Interviewer: The target is a TOBE domain-containing protein from Paenibacillaceae: MGSYNVLSRMDALKLFGKVDGAAQSFAIRPESVVLLKESAESLGTDRRIAAGMIRSVSILGNVIRYGVEAAGVRLTIDALNDGRTLPLAERSLVLLALDESQLLQLEKEGA

The starting minibinder is: NRRLARKIVRLVLKLIDEALEEILAEVSKGQRKADRSTYRQLKRLVRKGGARAAIAVYEAIIENIGMPNPEADEVIAAYQ

Modelled complex:
């Protein structure tokens, strides 16, 4: 997984509600965004809950790569392909758990 | 505002059913079964997640399907 979701500050605010620091762009790994399924234990945590729609599905071997549009932001989300459940279908509404600690501030001057 | 939170959840669960009906009008029988199962799971998550999850799903319904609901808008505004 060499790619990251690169977000403007505005997009990060739309997804996370608030962001720390003065950075103007951010990154989050596709595997760090959690698609909520039957287990909803993350709903009982401090993680932010967002919703979106599946726009694309690619099976990359042991990873399923989803394109998801949430809060007007397009995200790539990688989930484990364990072969036990069917991938989520295009046009499905999904819930996401977002963890601010996984949001990387990209170095840009302004400090 | 437990009363408002419960009303938001109830309204959004109905809207999820309506969104599913919009989707089902355009798909094959096999795809319809999968879509129903996915949306049933979504409803369970909304029931567990309460108003926070319901509001997020409602926003996604507006953005991606285009089904605003004035009653939901009023209750959410009062809740927040």
């Amino acid at each position: 997984m060499g790619s990251y979701n690169v977000l403007s500050r505005m997009d990060a605010l739309k997804l996370f509600g608030k962001v720390d620091g003065a950075a103007q762009s951010f990154a989050i790994r596709p595997e760090s965004v959690v698609l909520l399924k039957e287990s909803a234990e993350s709903l009982g945590t401090d993680r932010r809950i967002a919703a979106g729609m599946i726009r694309s599905v690619s099976i990359l071997g042991n990873v399923i790569r989803y394109g998801v549009e949430a809060a007007g932001v397009r995200l790539t989300i990688d989930a484990l392909n364990d072969g036990r459940t069917l991938p989520l279908a295009e046009r499905s509404l999904v819930l996401l758990a977002l963890d601010e600690s996984q949001l990387l501030q990209l170095e840009k001057e302004g400090a | 505002n437990r009363r408002l939170a419960r009303k938001i959840v109830r309204l959004v669960l109905k809207l999820i059913d309506e969104a599913l009906e919009e989707i089902l009008a355009e798909v094959s029988k096999g795809q319809r079964k999968a879509d129903r199962s996915t949306y049933r799971q979504l409803k369970r998550l909304v029931r567990k997640g309460g108003a926070r999850a319901a509001i997020a799903v409602y926003e996604a319904i507006i953005e991606n399907i285009g089904m605003p609901n004035p009653e939901a808008d009023e209750v959410i505004a009062a809740y927040q």

Designer: Every structure and outcome here is a prediction, with no measurements behind it.

Interviewer: The first round changes binder alanine 60 to leucine. What happens?

Designer: Ala60, in helix 3, rests against target Ala51. The variant scores far below the starting design, our reference until something outranks it. No reliable binding mode emerges, possibly because leucine needs more room.

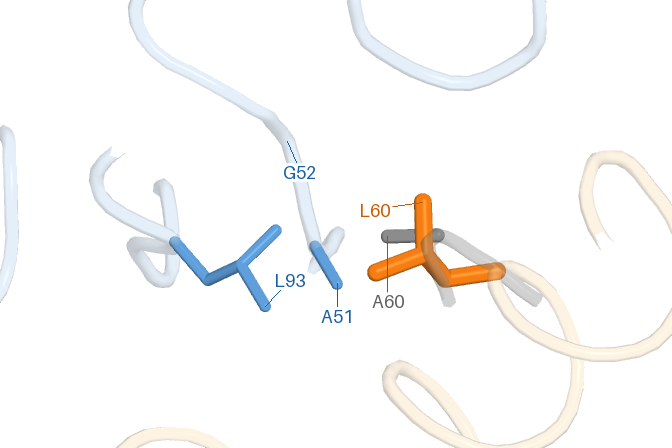
Alanine 60 to leucine, with the old side chain gray, the new one orange, and target Ala51, Gly52 and Leu93 blue. Here and below, any dashes link polar atoms that lie close in one sampled model; the text goes by what most predictions agree on, which may be fewer bonds.

Interviewer: What about leucine 42 to phenylalanine?

Designer: Leu42, in helix 2, meets Leu93 and Leu95 on a target strand. Phenylalanine ranks far lower, and the binder's placement becomes uncertain. A rigid ring probably fits these leucines poorly.

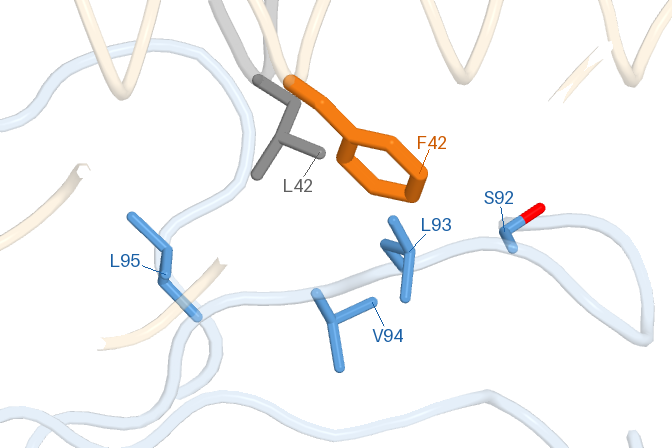
Leucine 42 to phenylalanine, near target Leu93, Val94 and Leu95.

Interviewer: And alanine 56 to phenylalanine?

Designer: Ala56, in helix 3, touches target Ala50. The substitution is predicted to destabilize the complex severely. There are no trustworthy contacts to read, but crowding is plausible where two small residues meet.

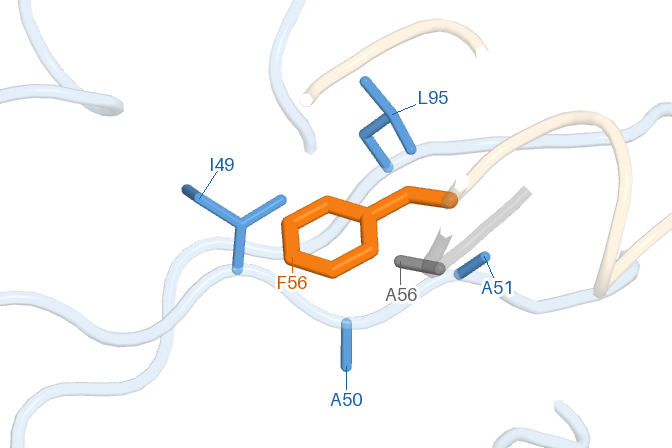
Alanine 56 to phenylalanine, near target Ile49, Ala50 and Ala51.

Interviewer: How does alanine 60 to isoleucine fare?

Designer: This again replaces the methyl group facing target Ala51. It underperforms badly in silico, without a dependable docked structure. Both larger hydrophobic residues fare alike, suggesting a size limit.

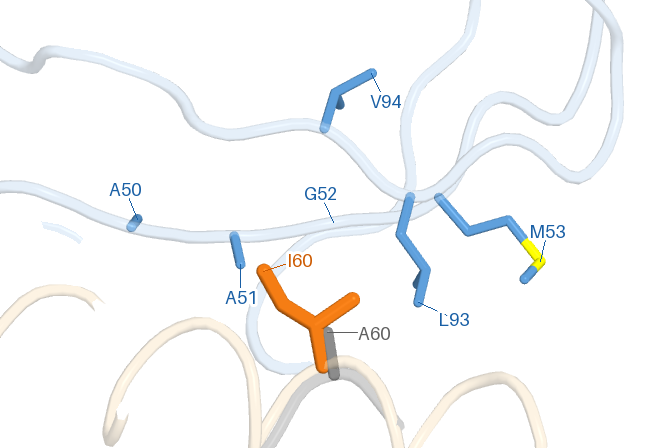
Alanine 60 to isoleucine, overlaid on the earlier design's pose, near target Ala51, Met53 and Leu93.

Interviewer: Valine 27 to glutamate?

Designer: Val27, in a binder loop, grazes target Arg91. The ranking hardly moves, so valine stays. Glutamate forms a salt bridge with that arginine, perhaps repaying only the cost of shedding water.

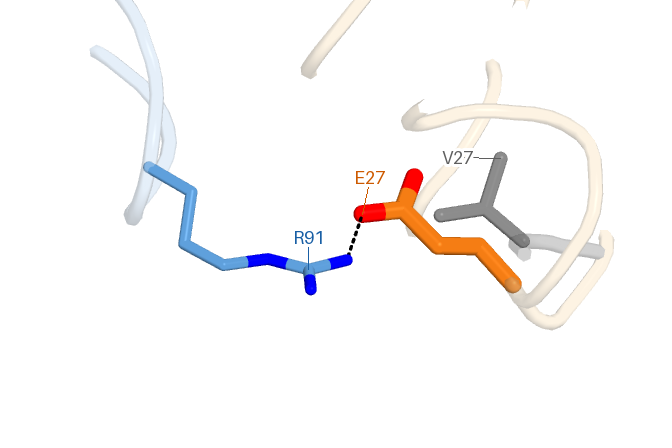
Valine 27 to glutamate, beside target Arg91.

Interviewer: What does arginine 52 to asparagine do?

Designer: Arg52, in helix 3, hydrogen-bonds to the backbone of target Arg47. The variant scores level with the reference and is set aside. Asparagine makes no lasting target contact, so that bond seems dispensable.

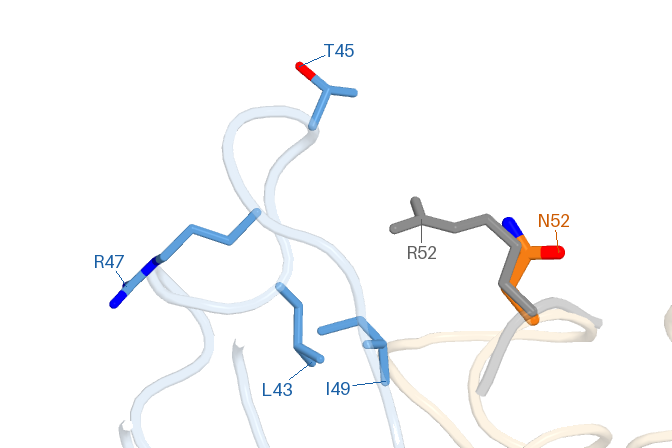
Arginine 52 to asparagine, with target Arg47 and Ile49.

Interviewer: And leucine 45 to arginine?

Designer: Leu45, in helix 2, lies against target Leu36, Lys37, Ala40 and Leu95. Arginine ranks lower. It retains both leucine contacts, but loses Ala40 and trades packing against Lys37 for a backbone hydrogen bond, apparently a poor exchange.

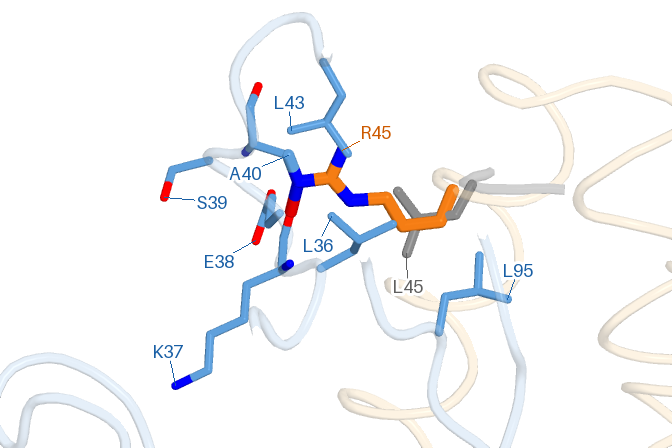
Leucine 45 to arginine, among target Leu36, Lys37, Ala40 and Leu95.

Interviewer: What about leucine 45 to isoleucine?

Designer: The same leucine contacts are at stake, and this substitution is expected to hurt. Isoleucine reaches target Leu36 and Lys37 but misses Ala40 and Leu95. Branching nearer the backbone may keep it from spanning the target's loop and strand.

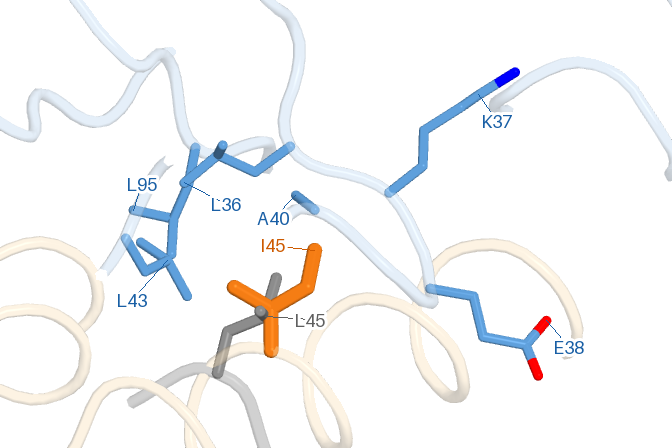
Leucine 45 to isoleucine, with target Leu36, Lys37 and Leu95.

Interviewer: Leucine 42 to glutamate?

Designer: Leu42 sits against target Leu93 and Leu95. Glutamate scores far below the reference, leaving no credible arrangement of the complex. Burying a charge is costly, and with the phenylalanine result, this suggests both shape and hydrophobicity matter here.

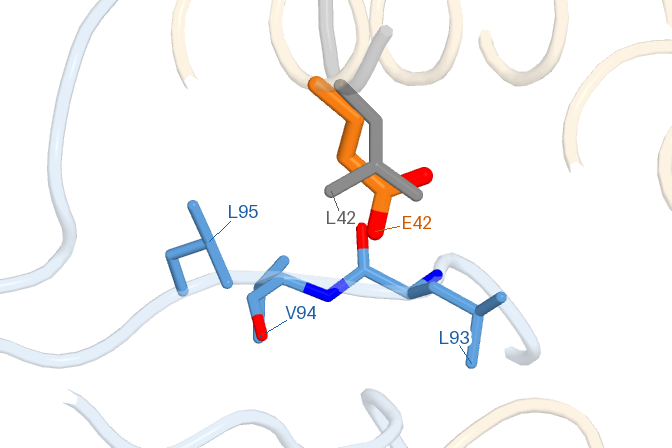
Leucine 42 to glutamate, near target Leu93, Val94 and Leu95.

Interviewer: How about threonine 38 to asparagine?

Designer: Thr38, in helix 2, only brushes target Leu88 and Ser92. Asparagine outperforms it in silico, and this variant becomes the reference. Asn38 settles against Leu88 and hydrogen-bonds to Ser92, probably because its amide reaches farther. Binder Arg52 loses its backbone bond to target Arg47.

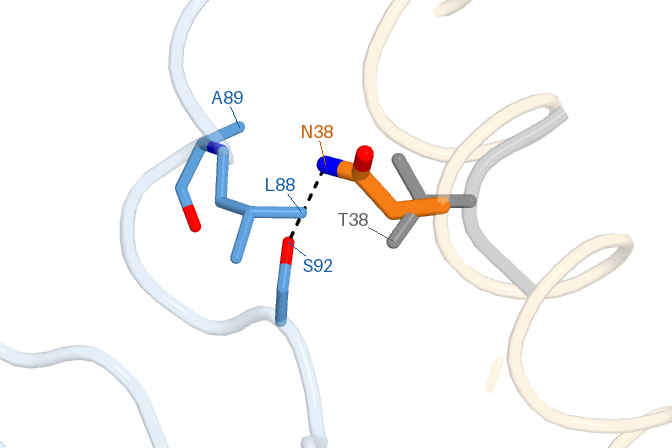
Threonine 38 to asparagine, beside target Leu88, Ala89 and Ser92.

Interviewer: And glycine 49 to leucine?

Designer: Gly49, in helix 2, has marginal contact with target Leu43. Leucine ranks higher and is carried forward. It only skims target Leu36, Leu43 and Leu95, so contacts hardly explain the gain. Replacing flexible glycine may steady the helix.

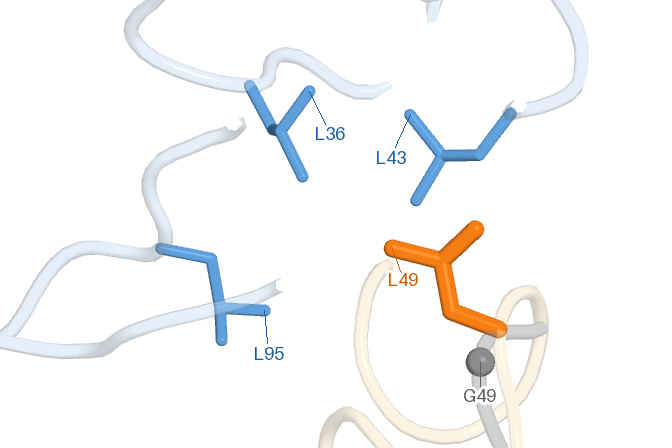
Glycine 49 to leucine, near target Leu36, Leu43 and Leu95.

Interviewer: What comes of glutamate 63 to methionine?

Designer: Glu63, in helix 3, lightly touches target Ala71 and Gly72. The prediction is essentially unchanged, and the reference stands. Methionine makes fuller contact with Ala71, which apparently adds little.

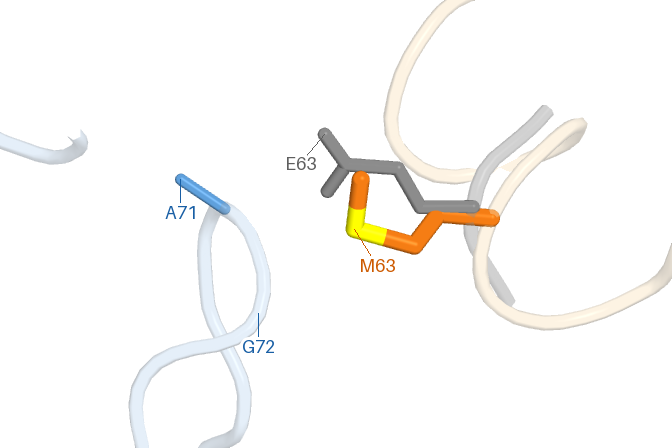
Glutamate 63 to methionine, beside target Ala71 and Gly72.

Interviewer: Leucine 45 to tyrosine?

Designer: Leu45 now contacts target Leu36, Lys37, Glu38 and Leu95. Tyrosine is predicted to destabilize the complex greatly. It touches Leu36, Ala40 and Leu95 and bonds to the Leu36 backbone, but gives up Lys37 and Glu38. Binder Arg44 and Lys48 also lose their interactions with Glu38, so the ring may disturb the fit along this target loop.

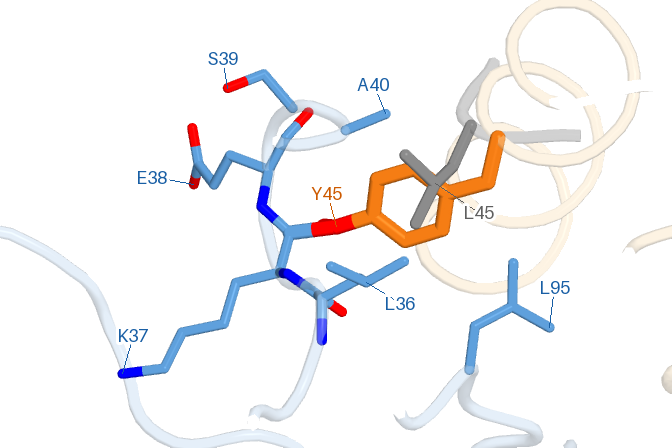
Leucine 45 to tyrosine, with target Leu36 through Ala40 and Leu95.

Interviewer: What about glutamate 26 to valine?

Designer: Glu26, in helix 1, forms a salt bridge with target Arg91. Valine ranks about the same and is not kept. It has no persistent target contact, again suggesting that pairing charges with Arg91 contributes little.

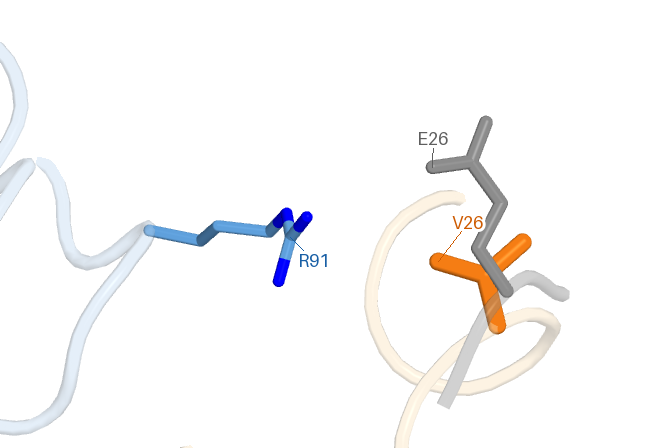
Glutamate 26 to valine, with target Arg91.

Interviewer: And arginine 44 to asparagine?

Designer: Arg44, in helix 2, leans on target Glu38 and forms a salt bridge with it. The substitution is expected neither to help nor to hurt, so arginine remains. Asparagine still touches Glu38 and hydrogen-bonds to it, which may compensate.

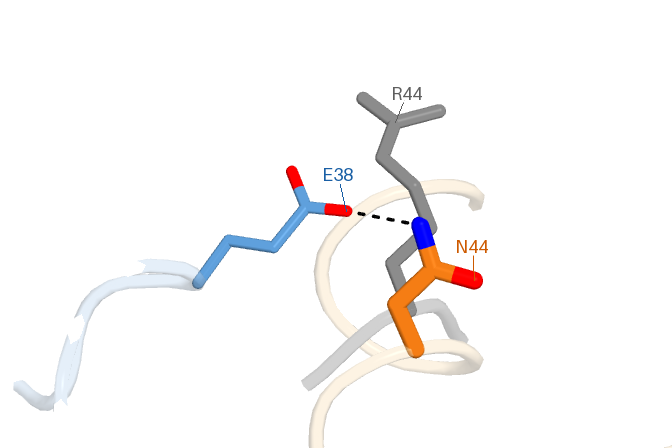
Arginine 44 to asparagine, beside target Glu38.

Interviewer: How does aspartate 35 to asparagine fare?

Designer: Asp35, in helix 2, only grazes target Ala89 and Glu90 in the current reference. The variant scores above that design and replaces it. Asn35 hydrogen-bonds to target Ser92 and the Glu90 backbone. Unlike aspartate, it can donate hydrogen bonds and brings no negative charge near Glu90, which likely suits this loop. Binder Gln31 and Asn38 also gain bonds to the backbones of target Glu90 and Ala89, respectively, and binder Leu42 reaches target Val94.

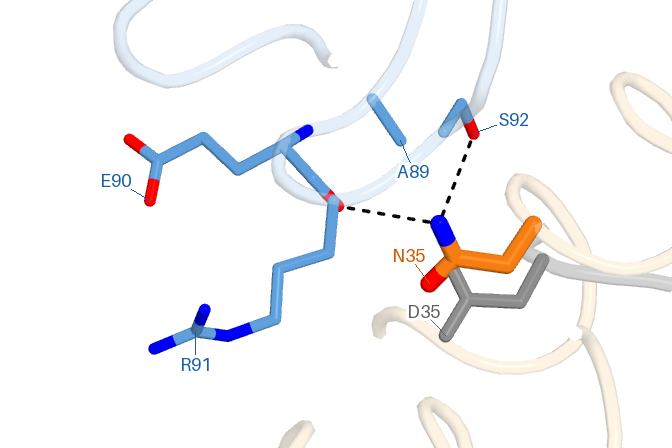
Aspartate 35 to asparagine, near target Ala89 through Ser92.

Interviewer: Glutamine 41 to isoleucine?

Designer: Gln41, in helix 2, rests on target Glu38. The two rank roughly alike, so glutamine stays. Isoleucine preserves that contact, which apparently needs no amide. Binder Gln31 and Lys48 lose bonds to the backbones of target Glu90 and Ala40 without evident cost.

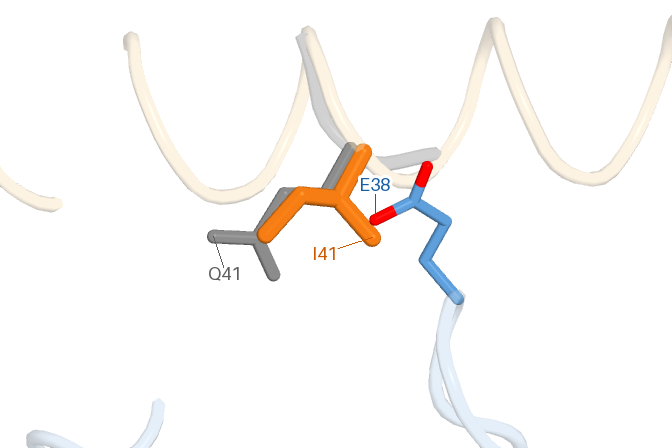
Glutamine 41 to isoleucine, beside target Glu38.

Interviewer: What does leucine 45 to tyrosine do in this reference?

Designer: Leu45 still touches target Leu36, Lys37, Glu38 and Leu95. This time tyrosine scores about level, and leucine is retained. The ring contacts Leu36, Lys37 and Leu95 and bonds to the backbone of target Ser39. Binder Ala53 loses target Ile49, and binder Arg44 again loses Glu38, so the latter loss alone cannot explain the earlier drop. Keeping Lys37, in a binder now carrying Asn35, may be the difference.

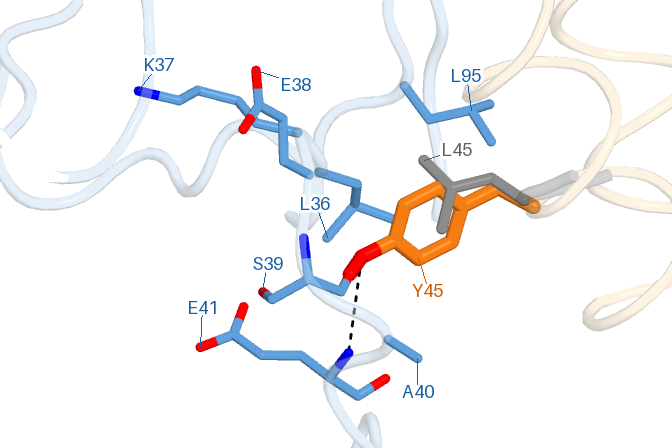
Leucine 45 to tyrosine, among target Leu36, Lys37, Ser39 and Leu95.

Interviewer: And leucine 45 to lysine?

Designer: Starting from those same leucine contacts, this round is about even in silico, leaving the reference in place. Lysine keeps them all and bonds to the backbone of target Leu36, while binder Lys48 loses its bond to target Ala40. The new side chain's hydrocarbon stretch probably stands in for leucine.

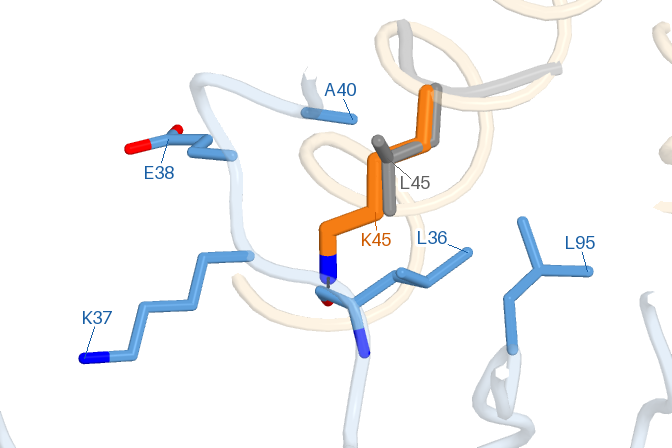
Leucine 45 to lysine, among target Leu36, Lys37, Glu38 and Leu95.

Interviewer: Which design ranks highest overall?

Designer: The one combining threonine 38 to asparagine, glycine 49 to leucine and aspartate 35 to asparagine. It scores far above the start, with a confidently predicted interface: NRRLARKIVRLVLKLIDEALEEILAEVSKGQRKANRSNYRQLKRLVRKLGARAAIAVYEAIIENIGMPNPEADEVIAAYQ

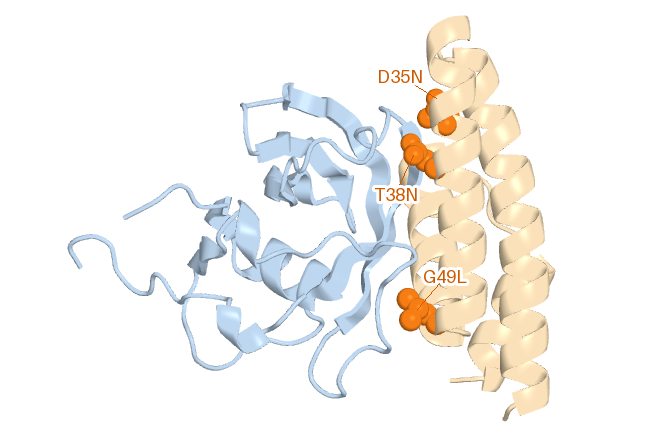
The final complex, with the target pale blue, the binder pale orange, and the substituted Asn35, Asn38 and Leu49 side chains as orange spheres.

Interviewer: What does this target want from a binder?

Designer: The predictions favor a closely fitted hydrophobic center. Binder Leu42, Tyr39, Val57 and Ile61 cover target Leu93 and Leu95, though only Leu42 is varied here. Small residues at binder positions 56 and 60 suit target Ala50 and Ala51. Bulk at those positions, or phenylalanine or glutamate at 42, is best avoided.

Around that center, they favor neutral amides at binder positions 35 and 38, bonding to target Ser92 and the nearby backbone, and leucine over glycine at 49. Binder position 45 appears to need a side chain that lies against target Leu36, Lys37 and Leu95 together. Leucine does so consistently, whereas tyrosine depends on context. Adding or removing individual salt bridges to target Arg91 or Glu38 is expected to matter little.